# Shaping a minibinder for a gamma-glutamylcyclotransferase family protein

The target was a gamma-glutamylcyclotransferase family protein from Aspidochirotida, possibly a single domain of the full protein.

Target sequence: MSAGKLHRVFLYGTLKKGQPNHGVMTDPSNGQATFVCCANTVSKYPLVIATSANIPSVLFQDEGLGNNIFGEIWEVDDKMRQTLDDFEGFPEYYGRHQIPVVTVPNIDSDGKASNDTVVAKEETCWIYTIREYDKRLVESKFFSNYDSYGDHGLPYCAE

Its site consisted mostly of loops, with some helix and strand, and mixed hydrophobic patches with charged side chains. A 64-residue minibinder met it with its second and third helices and its C-terminal tail.

Starting binder: MTEEEREERLLEEARGNGEALFALIRYYFRKARRNPSTRNYRMLRKVESAYLDWLWENGLFPTR

Backbone model:
Amino acid sequence: MSAGKLHRVFLYGTLKKGQPNHGVMTDPSNGQATFVCCANTVSKYPLVIATSANIPSVLFQDEGLGNNIFGEIWEVDDKMRQTLDDFEGFPEYYGRHQIPVVTVPNIDSDGKASNDTVVAKEETCWIYTIREYDKRLVESKFFSNYDSYGDHGLPYCAE
Amino acid sequence: MTEEEREERLLEEARGNGEALFALIRYYFRKARRNPSTRNYRMLRKVESAYLDWLWENGLFPTR
């Protein structure tokens, strides 16, 4: 393997397994990406579905409100990192930050926790969050785990 | 008329119509993603703000 860099990215939205844009992560023409583990953010954040096209957004500047956010740690090469930057509209639309997350047991397709013995471990991961947002968004419903197909009535519709 | 003037006119015609505003959000989101720039994302944010205005004015903003 070359001495290229790998980056750990925390995915909480439509790129997660089972979510509408997951195909971005699995298309080899986009770069290399490997699922590592499920995790929760150490800090609390508002996670809302009230931005454009029902896109889930973490309101990073409102840290301390909301929930510990459930998501997935993925390890990506430079090419996939660039694909994600482009997909998220970085730096014009979303920013990216490094945050601590804590590993948790994986959640299978049934929504059940794995029986694997996962030792909770703190990892530093990149997260993509909307740069600027209307402050009224902090009045909207907060989620801990995004599911486009959940009972909230706000399915992803950007495409 | 300029492209900016046409875009502002489209937005003004859509004000007060939630379905039209949501359709404009989808349009500008796709446009900005295909051609990233500060200007394109500025227009997307304008339409998003107008949609939030409409939700608030009509008592439709989902709250916790």

Each variant was made from the best design so far and compared with it. All structures, and all gains, losses and ties in affinity, were computed rather than measured.

## R26->K

With R26->K in helix 2, predicted binding was unchanged. Arginine had rested against target C157, whereas lysine kept the charge but only grazed that residue. The contact appeared dispensable, and the starting design was kept.

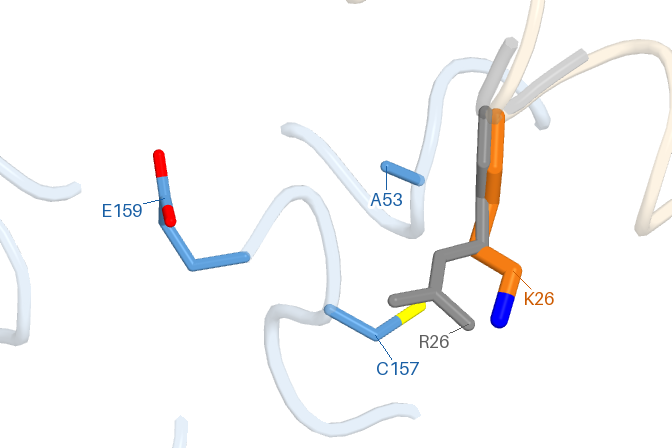
R26->K near target A53, C157 and E159, with the old side chain gray, the new one orange and target residues blue. Each close-up shows one of several predicted models, with close polar atoms joined by dashes; only those that persist from model to model count as bonds in the text.

## E48->M

E48->M in helix 3 was expected to reduce affinity sharply. Glutamate had hydrogen-bonded to target S52 and Y93, a role that methionine fills poorly. The variant could not be placed reliably on the target, so any link to those bonds remained an inference.

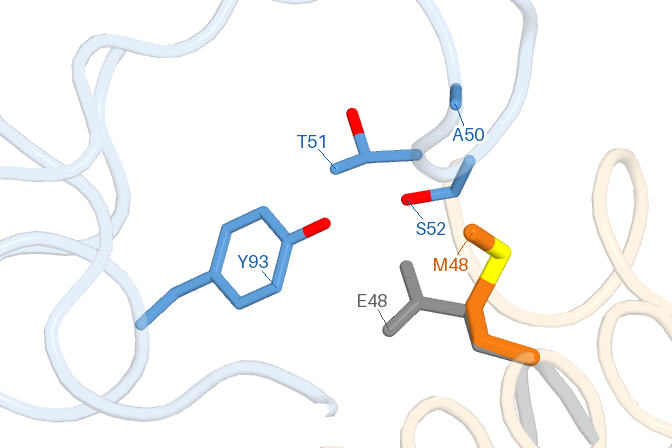
E48->M laid onto the earlier design's pose, with target A50, T51, S52 and Y93.

## R26->K, P62->Q and T63->K

Together, R26->K, P62->Q and T63->K improved predicted binding. In the tail, K63 formed a salt bridge with target E139, which threonine had only brushed, while Q62 and K26 made little contact. Binder R30 gained a hydrogen bond to the backbone of target A158, and binder F61 lost contact with target R136. The salt bridge may have helped, but no mutation could be credited alone. This became the best design so far.

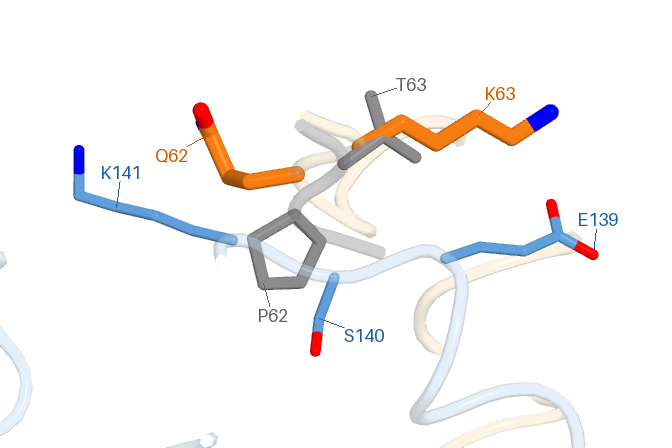
P62->Q and T63->K beside target E139, S140 and K141.

## R64->E

Predicted binding was reduced by R64->E at the C-terminus. Arginine had hydrogen-bonded to the backbone of target V138 and lain against S140 and F142. Glutamate preserved only the main-chain bond to target E139, suggesting that the long, hydrogen-donating side chain helped secure the tail.

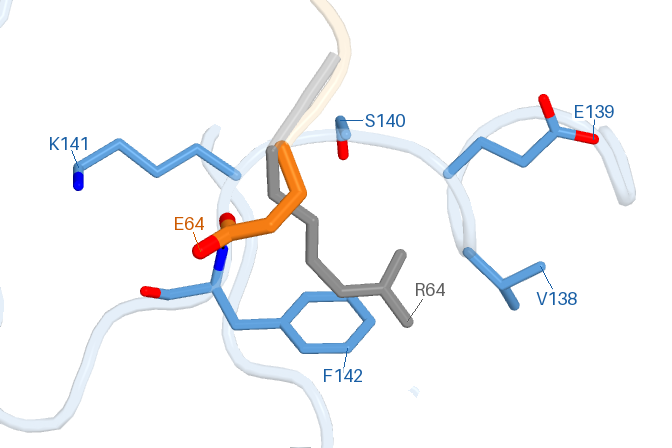
R64->E with target V138, E139, S140, K141 and F142.

## S49->N

S49->N in helix 3 made no appreciable difference to predicted binding. Serine's hydrogen bonds to target D134 and R136 gave way to marginal contact. Binder R45 settled against target Y93, and binder L52 shifted from target L137 toward R136, possibly compensating. Serine was retained.

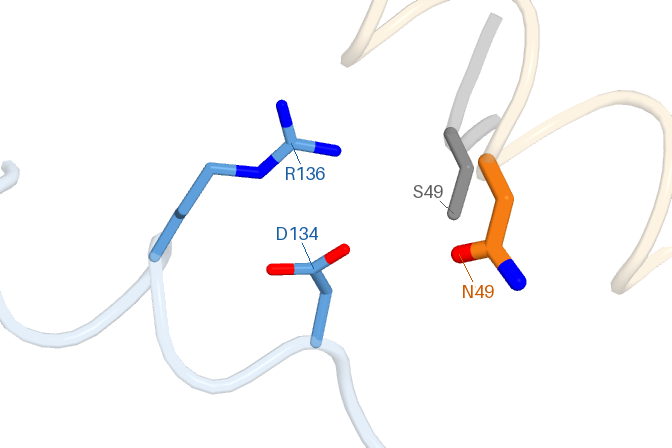
S49->N beside target D134 and R136.

## F29->V, T38->A and E48->R

The combination of F29->V, T38->A and E48->R greatly reduced predicted binding and left no dependable model of the complex. Valine shortened a helix 2 side chain that had touched target A53, I55, Y93 and A158, and arginine reversed the charge of a hydrogen-bond partner of target S52. Binder T38 had only skimmed target E92. The individual effects could not be separated.

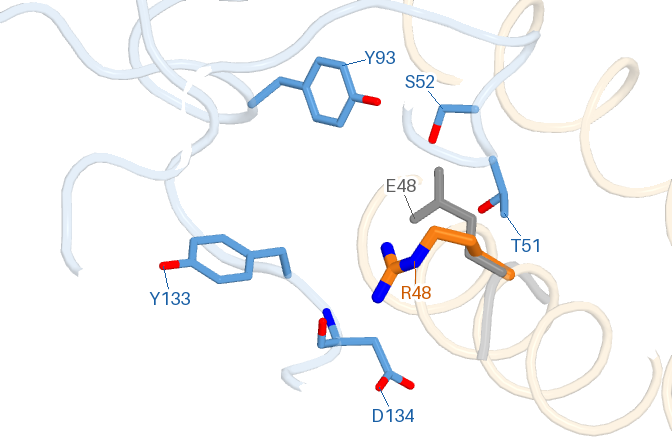
E48->R laid onto the earlier design's pose, with target T51, S52, Y93, Y133 and D134.

## E48->M in the triple mutant

Introduced into the design carrying K26, Q62 and K63, E48->M was expected to reduce affinity. Methionine still lay against target S52 but lost the hydrogen bond. Binder R45 gained a bond to the backbone of target E92, while binder R30 lost its bond to target A158. Both methionine variants suggested that filling this space was not enough without polar contact.

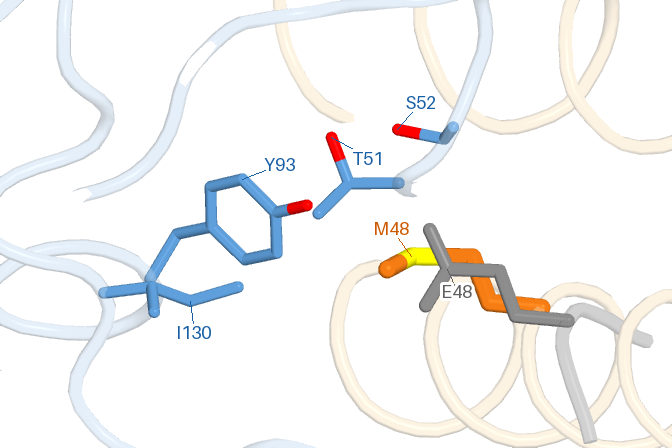
E48->M with target T51, S52, Y93 and I130.

## I25->T

Predicted binding held steady after I25->T in helix 2. Isoleucine had leaned on target T51 and S52, which the smaller threonine scarcely reached. That nonpolar contact seemed to contribute little, and the mutation was not kept.

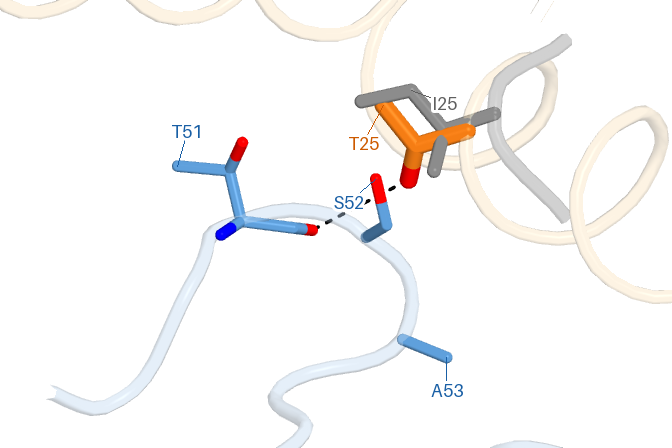
I25->T near target T51, S52 and A53.

## L52->W

L52->W in helix 3 lowered the predicted affinity. Leucine had fitted against target T51, D134 and L137. Tryptophan kept D134, reached Y133 and hydrogen-bonded to the backbone of A50, but gave up T51 and L137. Binder I25 and Y51 also lost target T51, and binder D53 came near the like-charged target D134. The large ring probably disturbed the surrounding fit.

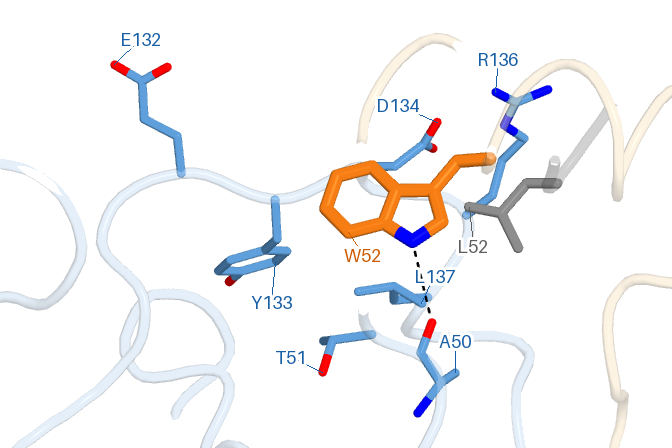
L52->W with target A50, T51, E132, Y133, D134, R136 and L137.

## Y51->D

Y51->D in helix 3 was expected to enhance affinity. Tyrosine had simply rested on target T51, whereas aspartate hydrogen-bonded to both the backbone and the side chain of target S52. A short carboxylate is well suited to accepting bonds from such a loop, which plausibly explained the gain.

Contacts shifted in helix 2 as well: binder F22 met target S52, binder K26 met target A158, and binder R33 formed a salt bridge with target E159. Binder I25 and R30 lost contacts. The variant became the best design so far.

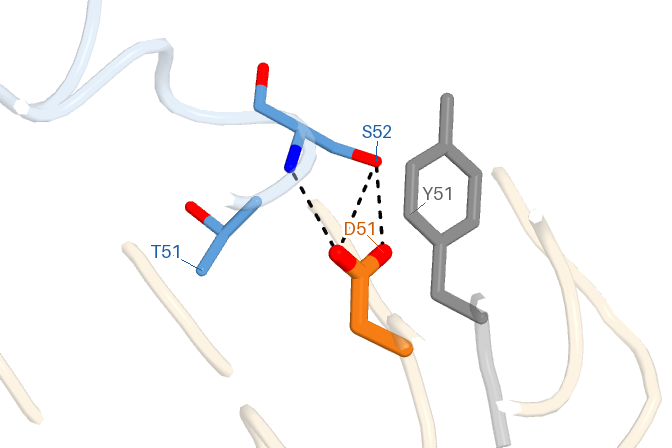
Y51->D against target T51 and S52.

## K63->H

K63->H left predicted binding essentially the same. By now the lysine no longer formed its salt bridge and, like histidine, only brushed target E139, S140 and K141. A full positive charge seemed unnecessary here, though lysine stayed.

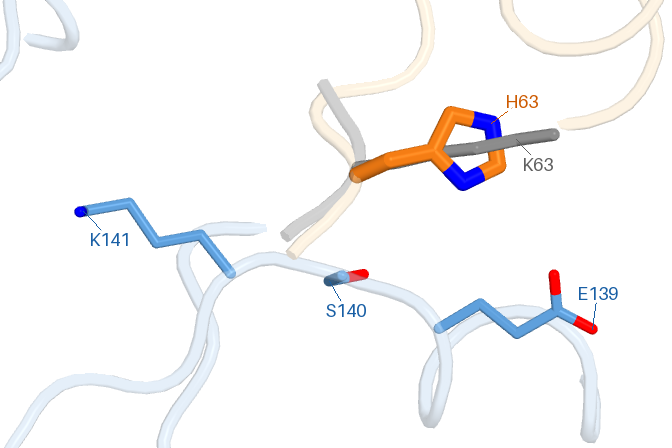
K63->H near target E139, S140 and K141.

## F22->I

The effect of F22->I in helix 2 on predicted binding was neutral. Phenylalanine had covered target S52, A53 and C157, and isoleucine reached only S52. Binder R30 replaced R33 as the partner of target E159, perhaps a sign of an adaptable edge. Phenylalanine was kept.

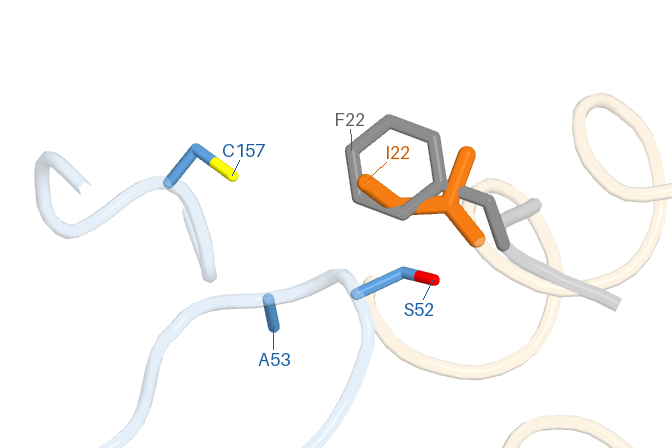
F22->I with target S52, A53 and C157.

## R33->N, L44->F and E48->R

Predicted binding fell when R33->N, L44->F and E48->R were combined. Asparagine lost the salt bridge to target E159 and most contact with F87. F44 still met target Y93, while R48 kept a hydrogen bond to Y93 and added another to the backbone of target E132. Binder T38 lost its bond to target E92. The missing salt bridge was a possible cause, but no mutation was isolated.

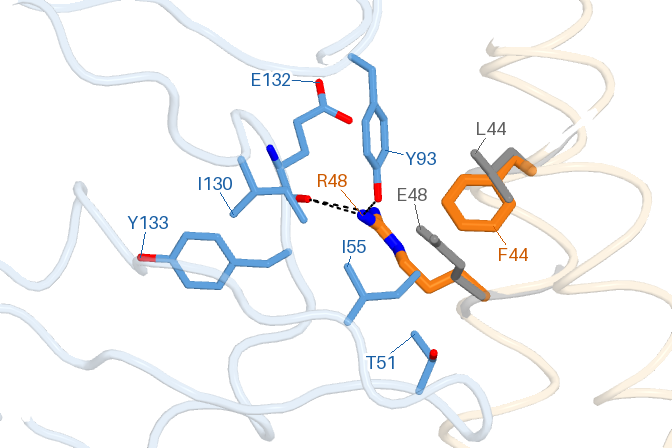
E48->R and L44->F with target T51, I55, Y93, I130, E132 and Y133.

## L55->Q

L55->Q in helix 3 neither improved nor reduced predicted binding. The polar glutamine largely gave up leucine's contact with target T51, which appeared to be peripheral. Leucine remained.

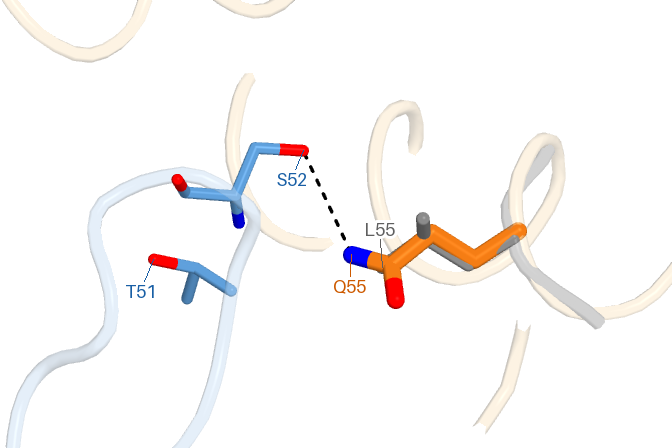
L55->Q near target T51 and S52.

## Q62->P

After the reversion Q62->P, predicted binding was unchanged. Glutamine had lain against target L154, while with proline the main chain hydrogen-bonded to that of target K141. The tail apparently accommodated either arrangement, and glutamine was retained.

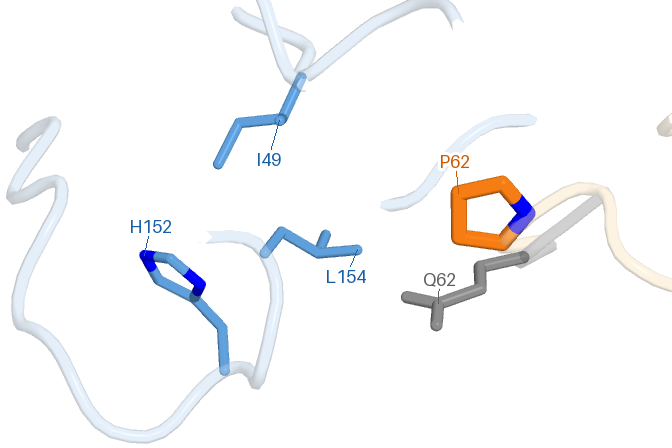
Q62->P with target I49, H152 and L154.

## K63->R

K63->R was not expected to alter affinity. Arginine, like lysine, stayed at the fringe of target E139, S140 and K141, consistent with a tolerant position. It was not adopted.

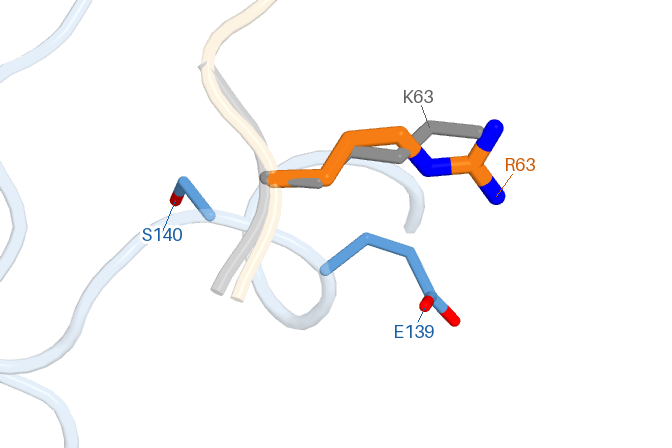
K63->R near target E139 and S140.

## K26->E, R33->H and L44->K

A large drop in predicted binding followed K26->E, R33->H and L44->K. E26 lost contact with target A158. H33 lay against target F87 and hydrogen-bonded to its backbone, but lacked the salt bridge to E159. K44 hydrogen-bonded to target Y93, placing a charge where leucine had offered a nonpolar surface. Either that charge or a less positive helix 2 near the target's acidic end could have been costly.

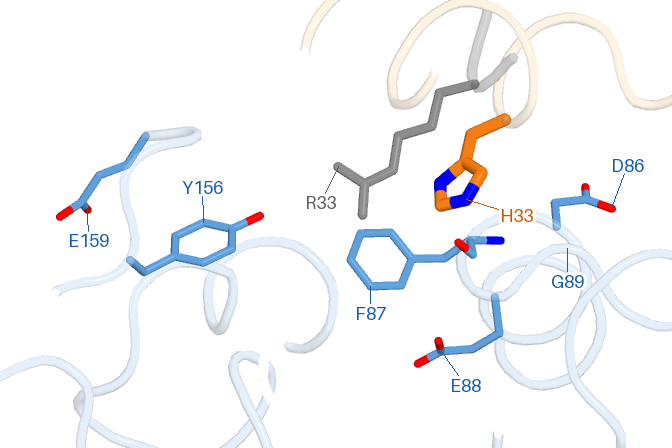
R33->H with target D86, F87, E88, G89, Y156 and E159.

## F29->R

Predicted binding was improved by F29->R in helix 2. Phenylalanine had contacted target A158 and E159, and arginine lay against I55 and A158. Its long aliphatic stem can cover nonpolar surface, and its charge may have suited nearby E159. No salt bridge appeared, however, so the contacts only partly explained the gain. This became the best design so far.

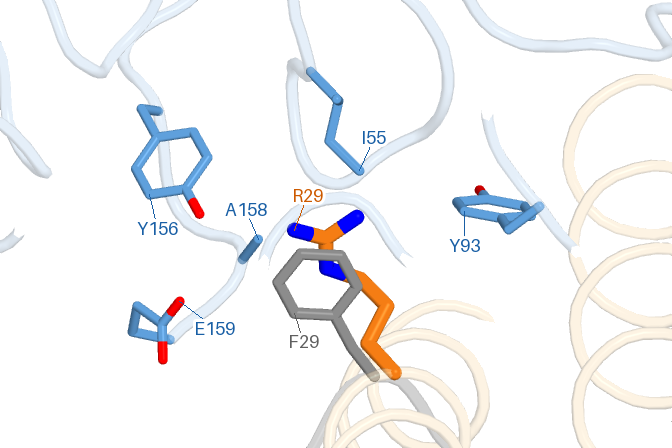
F29->R with target I55, Y93, Y156, A158 and E159.

## R30->A

R30->A in helix 2 left the predicted affinity about level. Arginine had only grazed target E159, and alanine made no lasting contact, so little seemed to be lost. Arginine was kept.

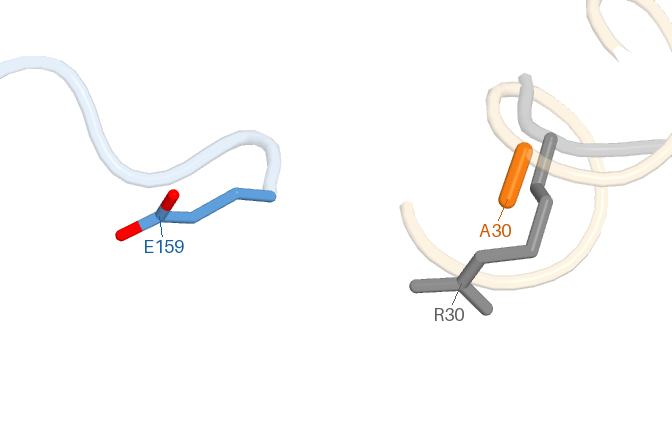
R30->A near target E159.

## What this target wants from a binder

The F29->R variant was the best overall, carrying R26->K, F29->R, Y51->D, P62->Q and T63->K. Its interface was modelled with confidence, and its predicted binding was far better than that of the starting design.

Final binder: MTEEEREERLLEEARGNGEALFALIKYYRRKARRNPSTRNYRMLRKVESADLDWLWENGLFQKR

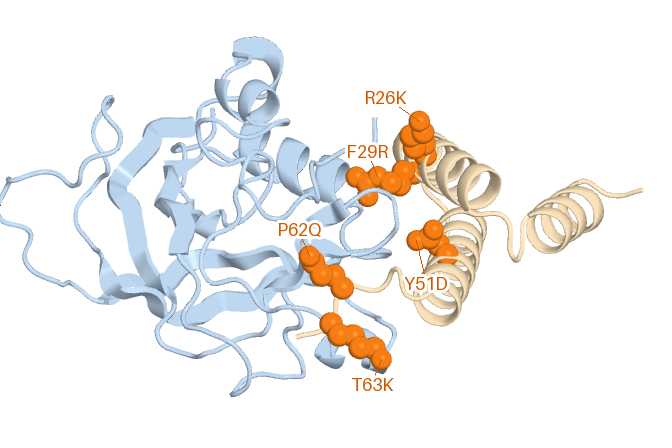
The final complex, with the target pale blue, the binder pale orange and side chains that differ from the start as orange spheres.

The predictions favored carboxylates at binder positions 48 and 51, hydrogen-bonding to target Y93 and S52 respectively, and a medium-sized hydrophobic residue at 52 against target L137. They also favored arginine at 29, across target I55 and A158, and at 64, along target V138 to F142. Binder R33, paired with target E159, and L44, against target Y93, seemed worth keeping, although they were changed only in combinations. Binder Y41, R45, D53, W56 and F61 completed the interface but were never varied.

Binder positions 22, 25, 26, 30, 49, 55, 62 and 63 tolerated the single substitutions tried. The predictions argued against methionine at 48, tryptophan at 52 and glutamate at 64 and, less certainly, against arginine at 48 or removing the positive charge at 33.